The target is the bacterial spore germination immunoglobulin-like domain-containing protein from Bacillaceae.

Target sequence: MKKAFMIISTVFILSACGNQPDKASDPITETTHDVYANFQNVDIQLENNQAIITGNVNASNDEFYFQVEQEDHILKEEEKVTVDGEWSDFSFRIDITDEMKELDEVVIVKMYTKGEDGKIINPNYIPLDLKEV

Starting antibody Fv, numbered sequentially along each chain: VH: QVQLVQSGAEVKKPGASVKVSCKASGYIFEIQYIHWVRQAPGQGLEWMGNINIALGLTKYAPRLQDRVTMTRDTSTSTVYMELSSLRSEDTAVYYCARYKNNKGGLAYWGQGTTVTVSS VL: DVVMTQSPLSLPVTLGQPASISCKSSQSVTVSSGRTFLNWFQQRPGQSPRRLIYEASNRASGVPDRFSGSGSGTDFTLKISRVEAEDVGVYYCMQTRANPRTFGQGTRLEIK

The predicted pose of the binder on its target:
Amino acid sequence: MKKAFMIISTVFILSACGNQPDKASDPITETTHDVYANFQNVDIQLENNQAIITGNVNASNDEFYFQVEQEDHILKEEEKVTVDGEWSDFSFRIDITDEMKELDEVVIVKMYTKGEDGKIINPNYIPLDLKEV
Amino acid sequence: QVQLVQSGAEVKKPGASVKVSCKASGYIFEIQYIHWVRQAPGQGLEWMGNINIALGLTKYAPRLQDRVTMTRDTSTSTVYMELSSLRSEDTAVYYCARYKNNKGGLAYWGQGTTVTVSS
Amino acid sequence: DVVMTQSPLSLPVTLGQPASISCKSSQSVTVSSGRTFLNWFQQRPGQSPRRLIYEASNRASGVPDRFSGSGSGTDFTLKISRVEAEDVGVYYCMQTRANPRTFGQGTRLEIK
């Protein structure tokens, strides 16, 4: 079993986990909400024709998304992953295609969440090294 | 919409180093790789390498690998290309570029940075 | 390295006439899925390059339809159906299948 190296580059927006201001309880008067997905213990296992990505996530909306890119091309369109609770386990699989192996650029898995306007928030980039022997 | 703005022209002596910056401005959700390409006076284009802004992963053209270093500052969406041990043959315009193969084939090039290496 | 060879290197063309530029690669730039990693760029005098064609045959956004690309594997062609004065410049093919990414030598198009 072959492990790919994981590099996580995250702009970490900590919600105020220890901050619970009672004054901000009225949802009608507040138009802002912290949206986040924080990842820990992300591991990649390469098994014939698949990459298996596992880890823990703390996601404000109980969901995150992933997308698969290589060079400047999206190989797999966005897919939602639903999670339950703080620091839930997650697991998803990515099929490894012959095209991915034929190109010199690494395949990048992008994991993220979305704000209310659809903006990508907390992107994490995971390279898959498919060229190792 | 997206602009790549490069640092200004440089004059260097042989044996020195040059560091050129390329700042992405505007809304840049999809910028992942910045490529560096140079063009000597009256000559064609030569790919030097690339860098992924988020990961800092780099690939360099083998003929430049010992002299080129690419870095980035994610907080400012800026990449840097440093070329050391300069020679007169390194006199060129240096471009940063971003390509996208989906959605109409968008490509963005910086304005170019002239580097002149003379004694 | 994948060597990209353009012909002709100099292309004088009468205004309104067609132009054709050939690009050949030393190795296939088409992968098993059929995707072809071949680009065409235009560089007008004094300007940064501009992408005309991506993946051999797709026009980039904003590129006039008088430009077309064709080919696969190792043999590629850029055509301009009717050359206009604004088309003066140097045209480059570039492969992105393999690193280092490589350009052809360029074809200088001039109005004669």

Every structure described here, and every gain, loss or lack of change, was estimated by computation rather than measured.

## Variant 1: VL S33K

VL S33K, in CDR-L1, was predicted to be damaging relative to the starting design, which remained the reference. Serine had hydrogen-bonded to target E99, whereas lysine could not be placed reliably. A nearby acid did not guarantee a salt bridge, perhaps because the spacing suited a short side chain.

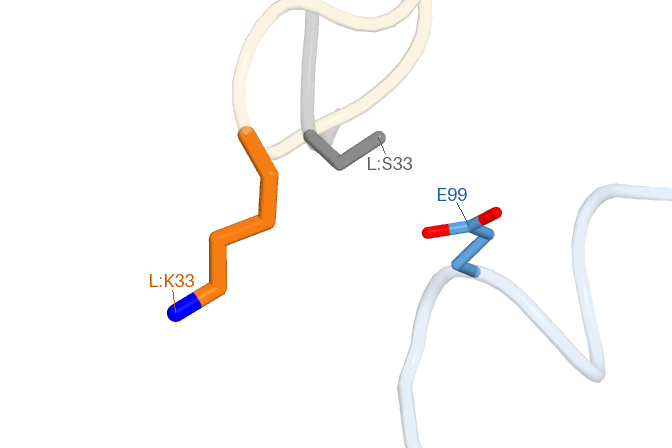
VL S33K beside target E99, with the old side chain gray, the new one orange and the target blue. Only one of the repeated predictions is pictured each time, with dashes for its possible hydrogen bonds; the text goes by what most predictions agree on, which may be fewer bonds.

## Variant 2: VL R101K

VL R101K, in CDR-L3, was predicted to boost binding greatly and became the reference. Both side chains formed salt bridges with target E71 and E105. Elsewhere, VH Y99 gained packing and a hydrogen bond with target E71, a backbone hydrogen bond to target D72 shifted from VH N101 to VH N102, and VH Y27 left target K119. The slimmer lysine may have let CDR-H3 settle against these acids.

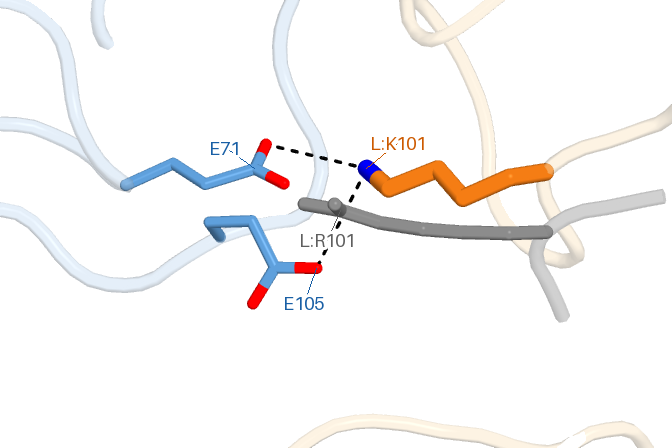
VL R101K with target E71 and E105.

## Variant 3: VL V31R

The CDR-L1 edit VL V31R was expected to reduce affinity sharply and was dropped. Valine had rested against target E99 and E102, while the position of arginine was uncertain. Despite its complementary charge, arginine was probably too large to lie against this helix.

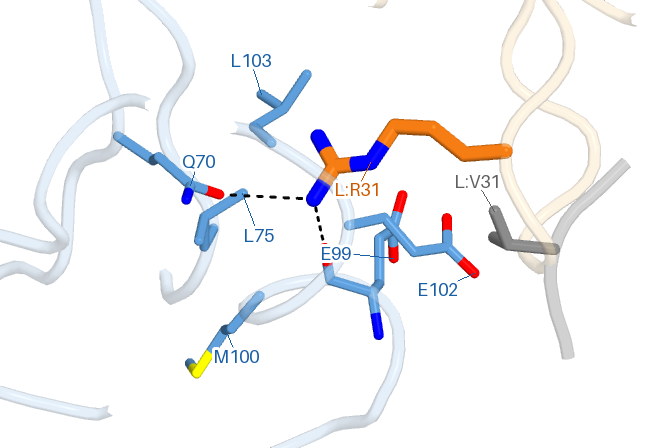
VL V31R among target residues including E99, E102 and L103.

## Variant 4: VH L55Y

VH L55Y, in CDR-H2, underperformed the reference in silico. Leucine had covered a hydrophobic patch formed by target I108, Y125 and P127. Tyrosine reached only the last two, and the hydrogen bond from VH Y99 to target E71 disappeared. A flat ring may have fitted here less well than a branched chain.

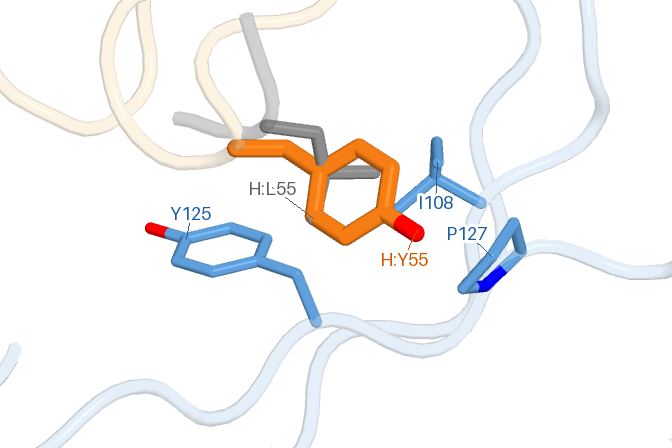
VH L55Y with target I108, Y125 and P127.

## Variant 5: VL K101V

In CDR-L3, VL K101V was predicted to diminish binding, so lysine stayed. Valine gave up the salt bridges to target E71 and E105 and made no lasting contact. VH Y99 also lost its hydrogen bond to target E71, although VH K59 gained packing against target E105. The paired acids appeared to need a positive partner long enough to reach them.

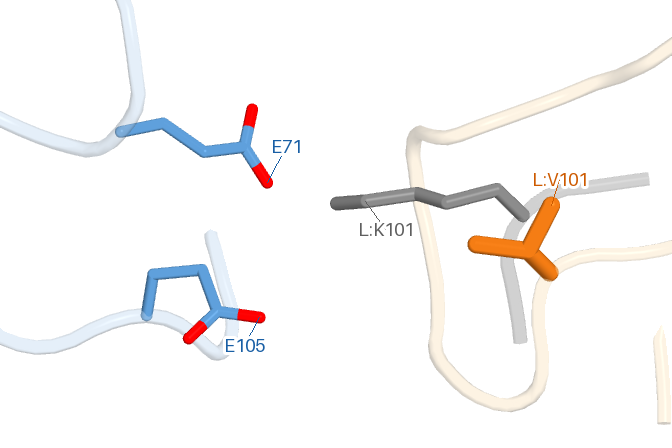
VL K101V with target E71 and E105.

## Variant 6: VL R35Y

VL R35Y, in CDR-L1, was predicted to be damaging and was not kept. Tyrosine still lay against target H73 but lacked arginine's hydrogen bond to it and its salt bridge with target E99. Several VH contacts also rearranged. Losing the positive charge beside an acidic helix was a plausible cause.

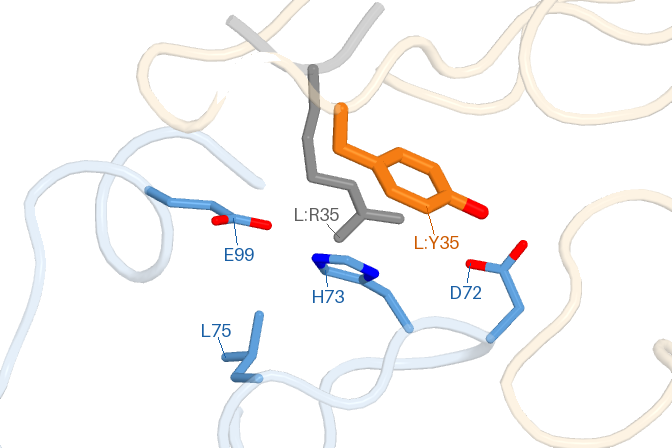
VL R35Y with target D72, H73, L75 and E99.

## Variant 7: VL V31A

VL V31A was predicted to be tolerated, leaving the reference unchanged. Alanine kept valine's contact with target E99 but not with E102, and VL F37 drew away from target H73. Taken with the arginine variant, this suggested that the position accepted a smaller side chain more readily than a long, charged one.

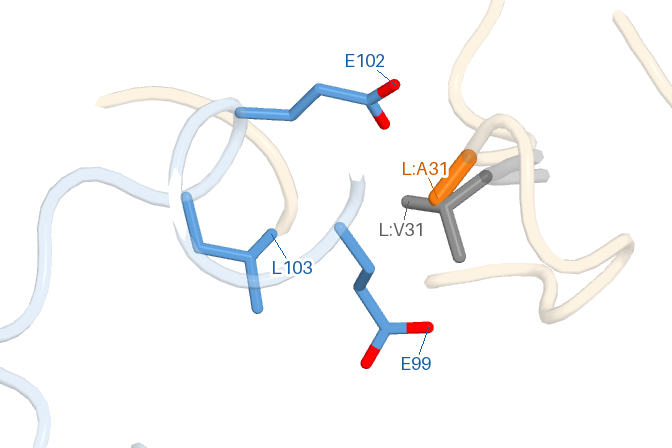
VL V31A with target E99, E102 and L103.

## Variant 8: VH E30Y

The CDR-H1 edit VH E30Y roughly matched the reference in silico and was not adopted. Glutamate had no stable partner, and tyrosine only grazed target I120. The position probably lay too near the rim for either side chain to matter much.

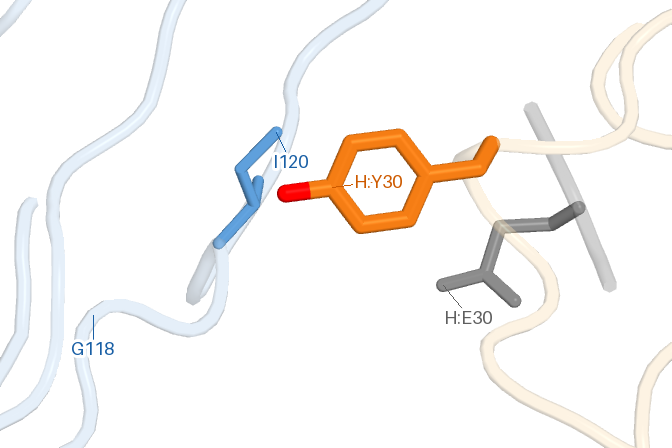
VH E30Y near target G118 and I120, with the old binder overlaid on the new pose.

## Variant 9: VH N52F

VH N52F, in CDR-H2, was expected to enhance affinity and was carried forward. Asparagine had merely brushed target I108, whereas phenylalanine packed against both I108 and Y125, taking over the I108 contact from VH L55. Replacing a small polar amide with a nonpolar ring likely buried the hydrophobic patch more completely.

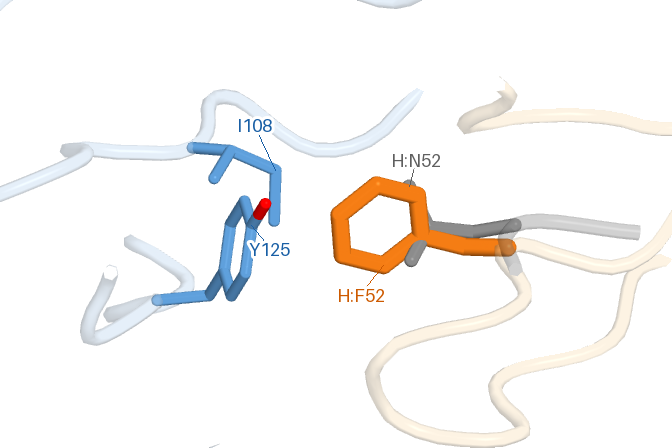
VH N52F with target I108 and Y125.

## Variant 10: VH Y99M

In CDR-H3, VH Y99M was predicted to be neutral, and the reference kept tyrosine. Methionine preserved the packing against target E71 and D72 without the hydrogen bond to E71. Filling this space therefore seemed to matter more than supplying a hydroxyl group.

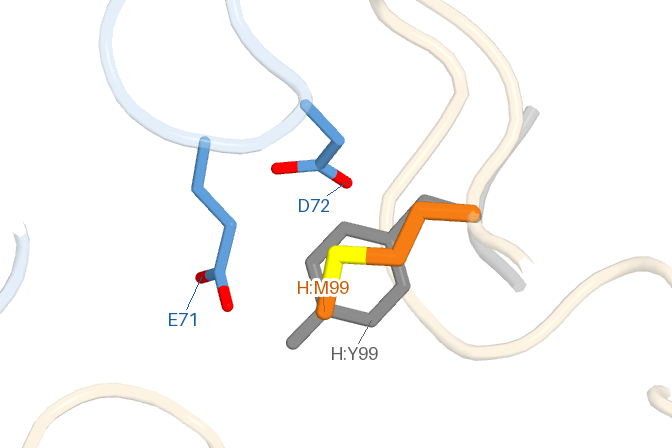
VH Y99M with target E71 and D72.

## Variant 11: VH I31D

VH I31D, in CDR-H1, was predicted to be advantageous and joined the reference. Isoleucine had made no persistent contact, but aspartate formed a salt bridge with target K110 and lay against target Y125. These gains apparently outweighed the like charge of nearby target E69 and the loss of the backbone hydrogen bond between VH N102 and target D72. Even this largely acidic surface offered a partner for an acid.

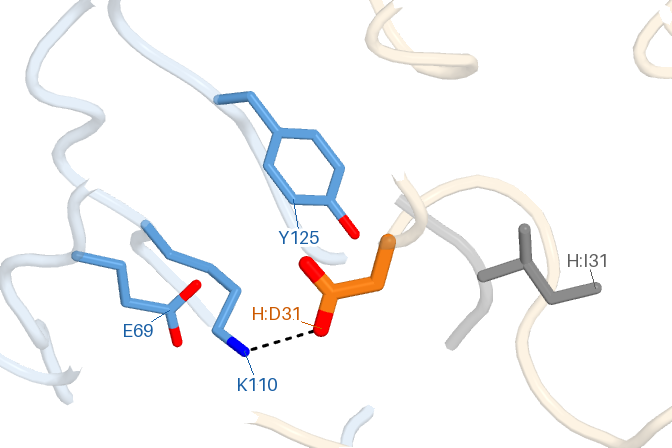
VH I31D with target E69, K110 and Y125, with the old binder overlaid on the new pose.

## Variant 12: VH L57T

The CDR-H2 edit VH L57T underperformed in silico and was set aside. Leucine had lightly touched target V106 and P127, and threonine held no contact. Some hydrophobic cover may have been lost, but such faint contacts did not fully explain the result.

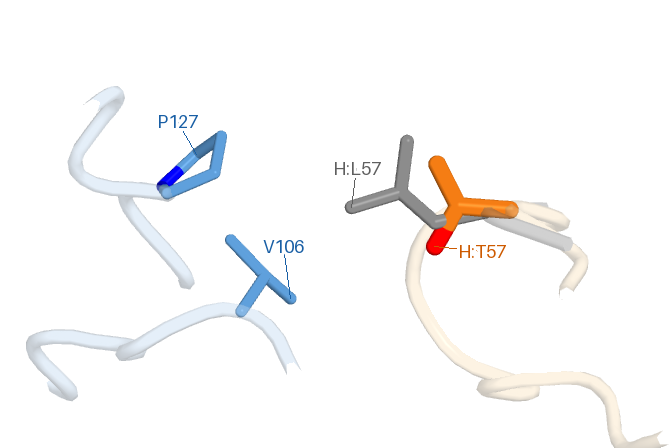
VH L57T near target V106 and P127.

## Variant 13: VL R35K

VL R35K was expected to leave affinity about the same, and arginine stayed. Both side chains packed against target H73 and formed a salt bridge with target E99. The contrast with tyrosine suggested that a flexible, positive side chain suited this position, whichever basic group it carried.

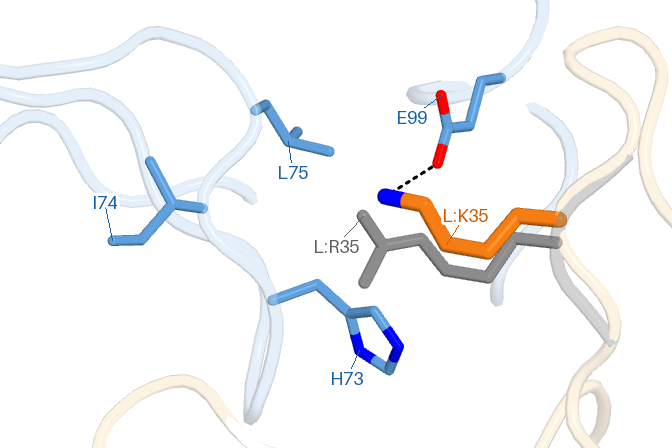
VL R35K with target H73, I74, L75 and E99.

## Variant 14: VH Q32R

VH Q32R, in CDR-H1, was predicted to boost binding and became the reference. Glutamine had lacked a stable partner, whereas arginine formed salt bridges with target E69 and D72. Its neighbor VH Y33 gained hydrogen bonds to target D72 and E105. Together these seemed to outweigh the nearby positive charge of target K110 and the loss of salt bridges from VL R35 to target E99 and from VL K101 to target E105.

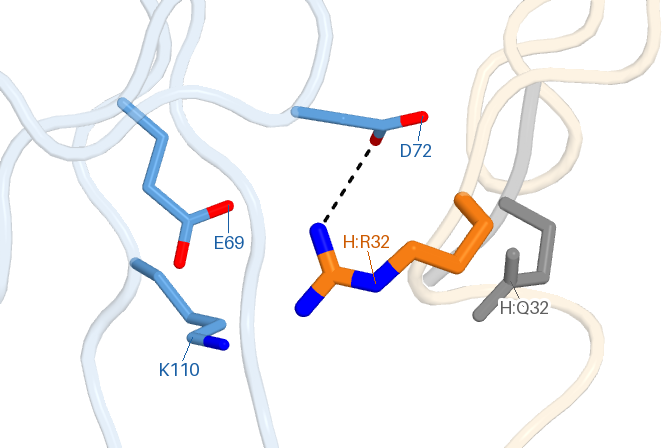
VH Q32R with target E69, D72 and K110.

## Variant 15: VH Y33D

At the next CDR-H1 position, VH Y33D was predicted to diminish binding severely and was discarded. Tyrosine had packed against target E71, D72 and E105, hydrogen-bonding to D72 through its backbone and to E105 through its side chain. Aspartate lost these contacts and set a negative charge beside E105. Although VL R35 and VL K101 regained their lost salt bridges, repulsion and missing bulk probably dominated.

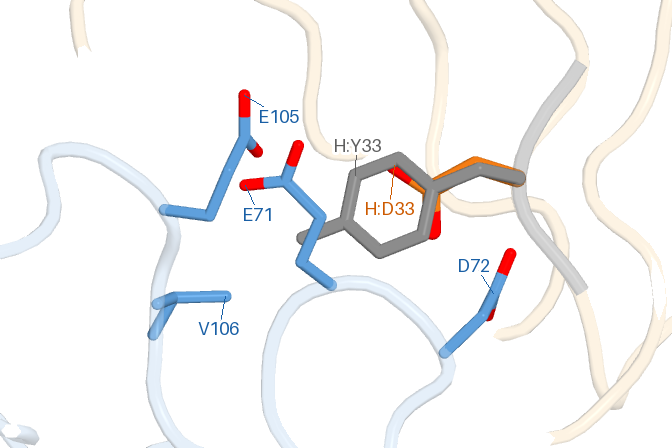
VH Y33D with target E71, D72, E105 and V106.

## Variant 16: VH G104D

VH G104D, in CDR-H3, was predicted to be tolerated but did not replace the reference. Glycine had hydrogen-bonded to target H73 through its backbone. Aspartate both bonded to and packed against that histidine, while VH Y99 lost its hydrogen bond to target E71. The exchange apparently added little overall.

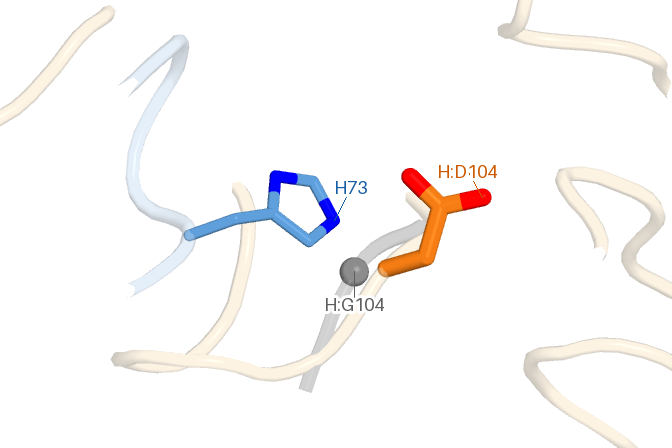
VH G104D with target H73.

## The final design

The best design overall was variant 14, carrying VL R101K together with VH N52F, I31D and Q32R. It far outperformed the starting design in silico, and its interface was modelled with confidence.

Final sequence: VH: QVQLVQSGAEVKKPGASVKVSCKASGYIFEDRYIHWVRQAPGQGLEWMGNIFIALGLTKYAPRLQDRVTMTRDTSTSTVYMELSSLRSEDTAVYYCARYKNNKGGLAYWGQGTTVTVSS VL: DVVMTQSPLSLPVTLGQPASISCKSSQSVTVSSGRTFLNWFQQRPGQSPRRLIYEASNRASGVPDRFSGSGSGTDFTLKISRVEAEDVGVYYCMQTRANPKTFGQGTRLEIK

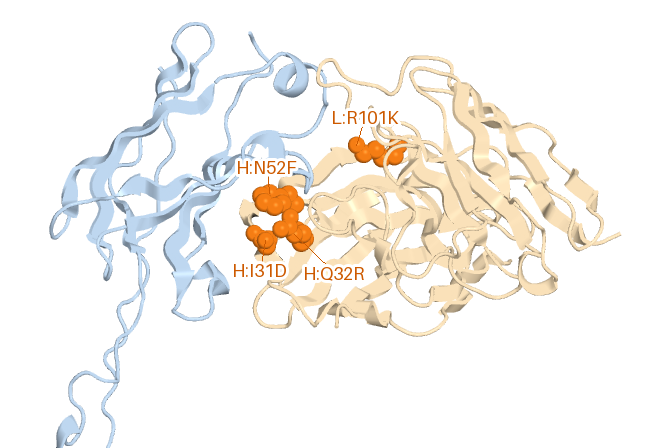
The final complex, with the target pale blue, the binder pale orange and side chains that differ from the start as orange spheres.

## What the predictions favored

Against the target's acidic E69, E71, D72 and E105, the predictions favored arginine at VH 32, tyrosine at VH 33, and lysine over arginine or valine at VL 101. Either tyrosine or methionine supplied the packing at VH 99, and aspartate at VH 31 complemented target K110. The target's hydrophobic patch around I108, Y125 and P127 was best served by phenylalanine at VH 52 and leucines at VH 55 and 57. Along the target helix bearing E99 and E102, the preferred residues were valine or alanine at VL 31, serine at VL 33, and arginine or lysine at VL 35.

The predictions disfavored aspartate at VH 33, long basic side chains at VL 31 and 33, tyrosine at VH 55 or VL 35, and threonine at VH 57. Positive charge appeared to help on this acidic target only where the side chain could fit and reach a partner.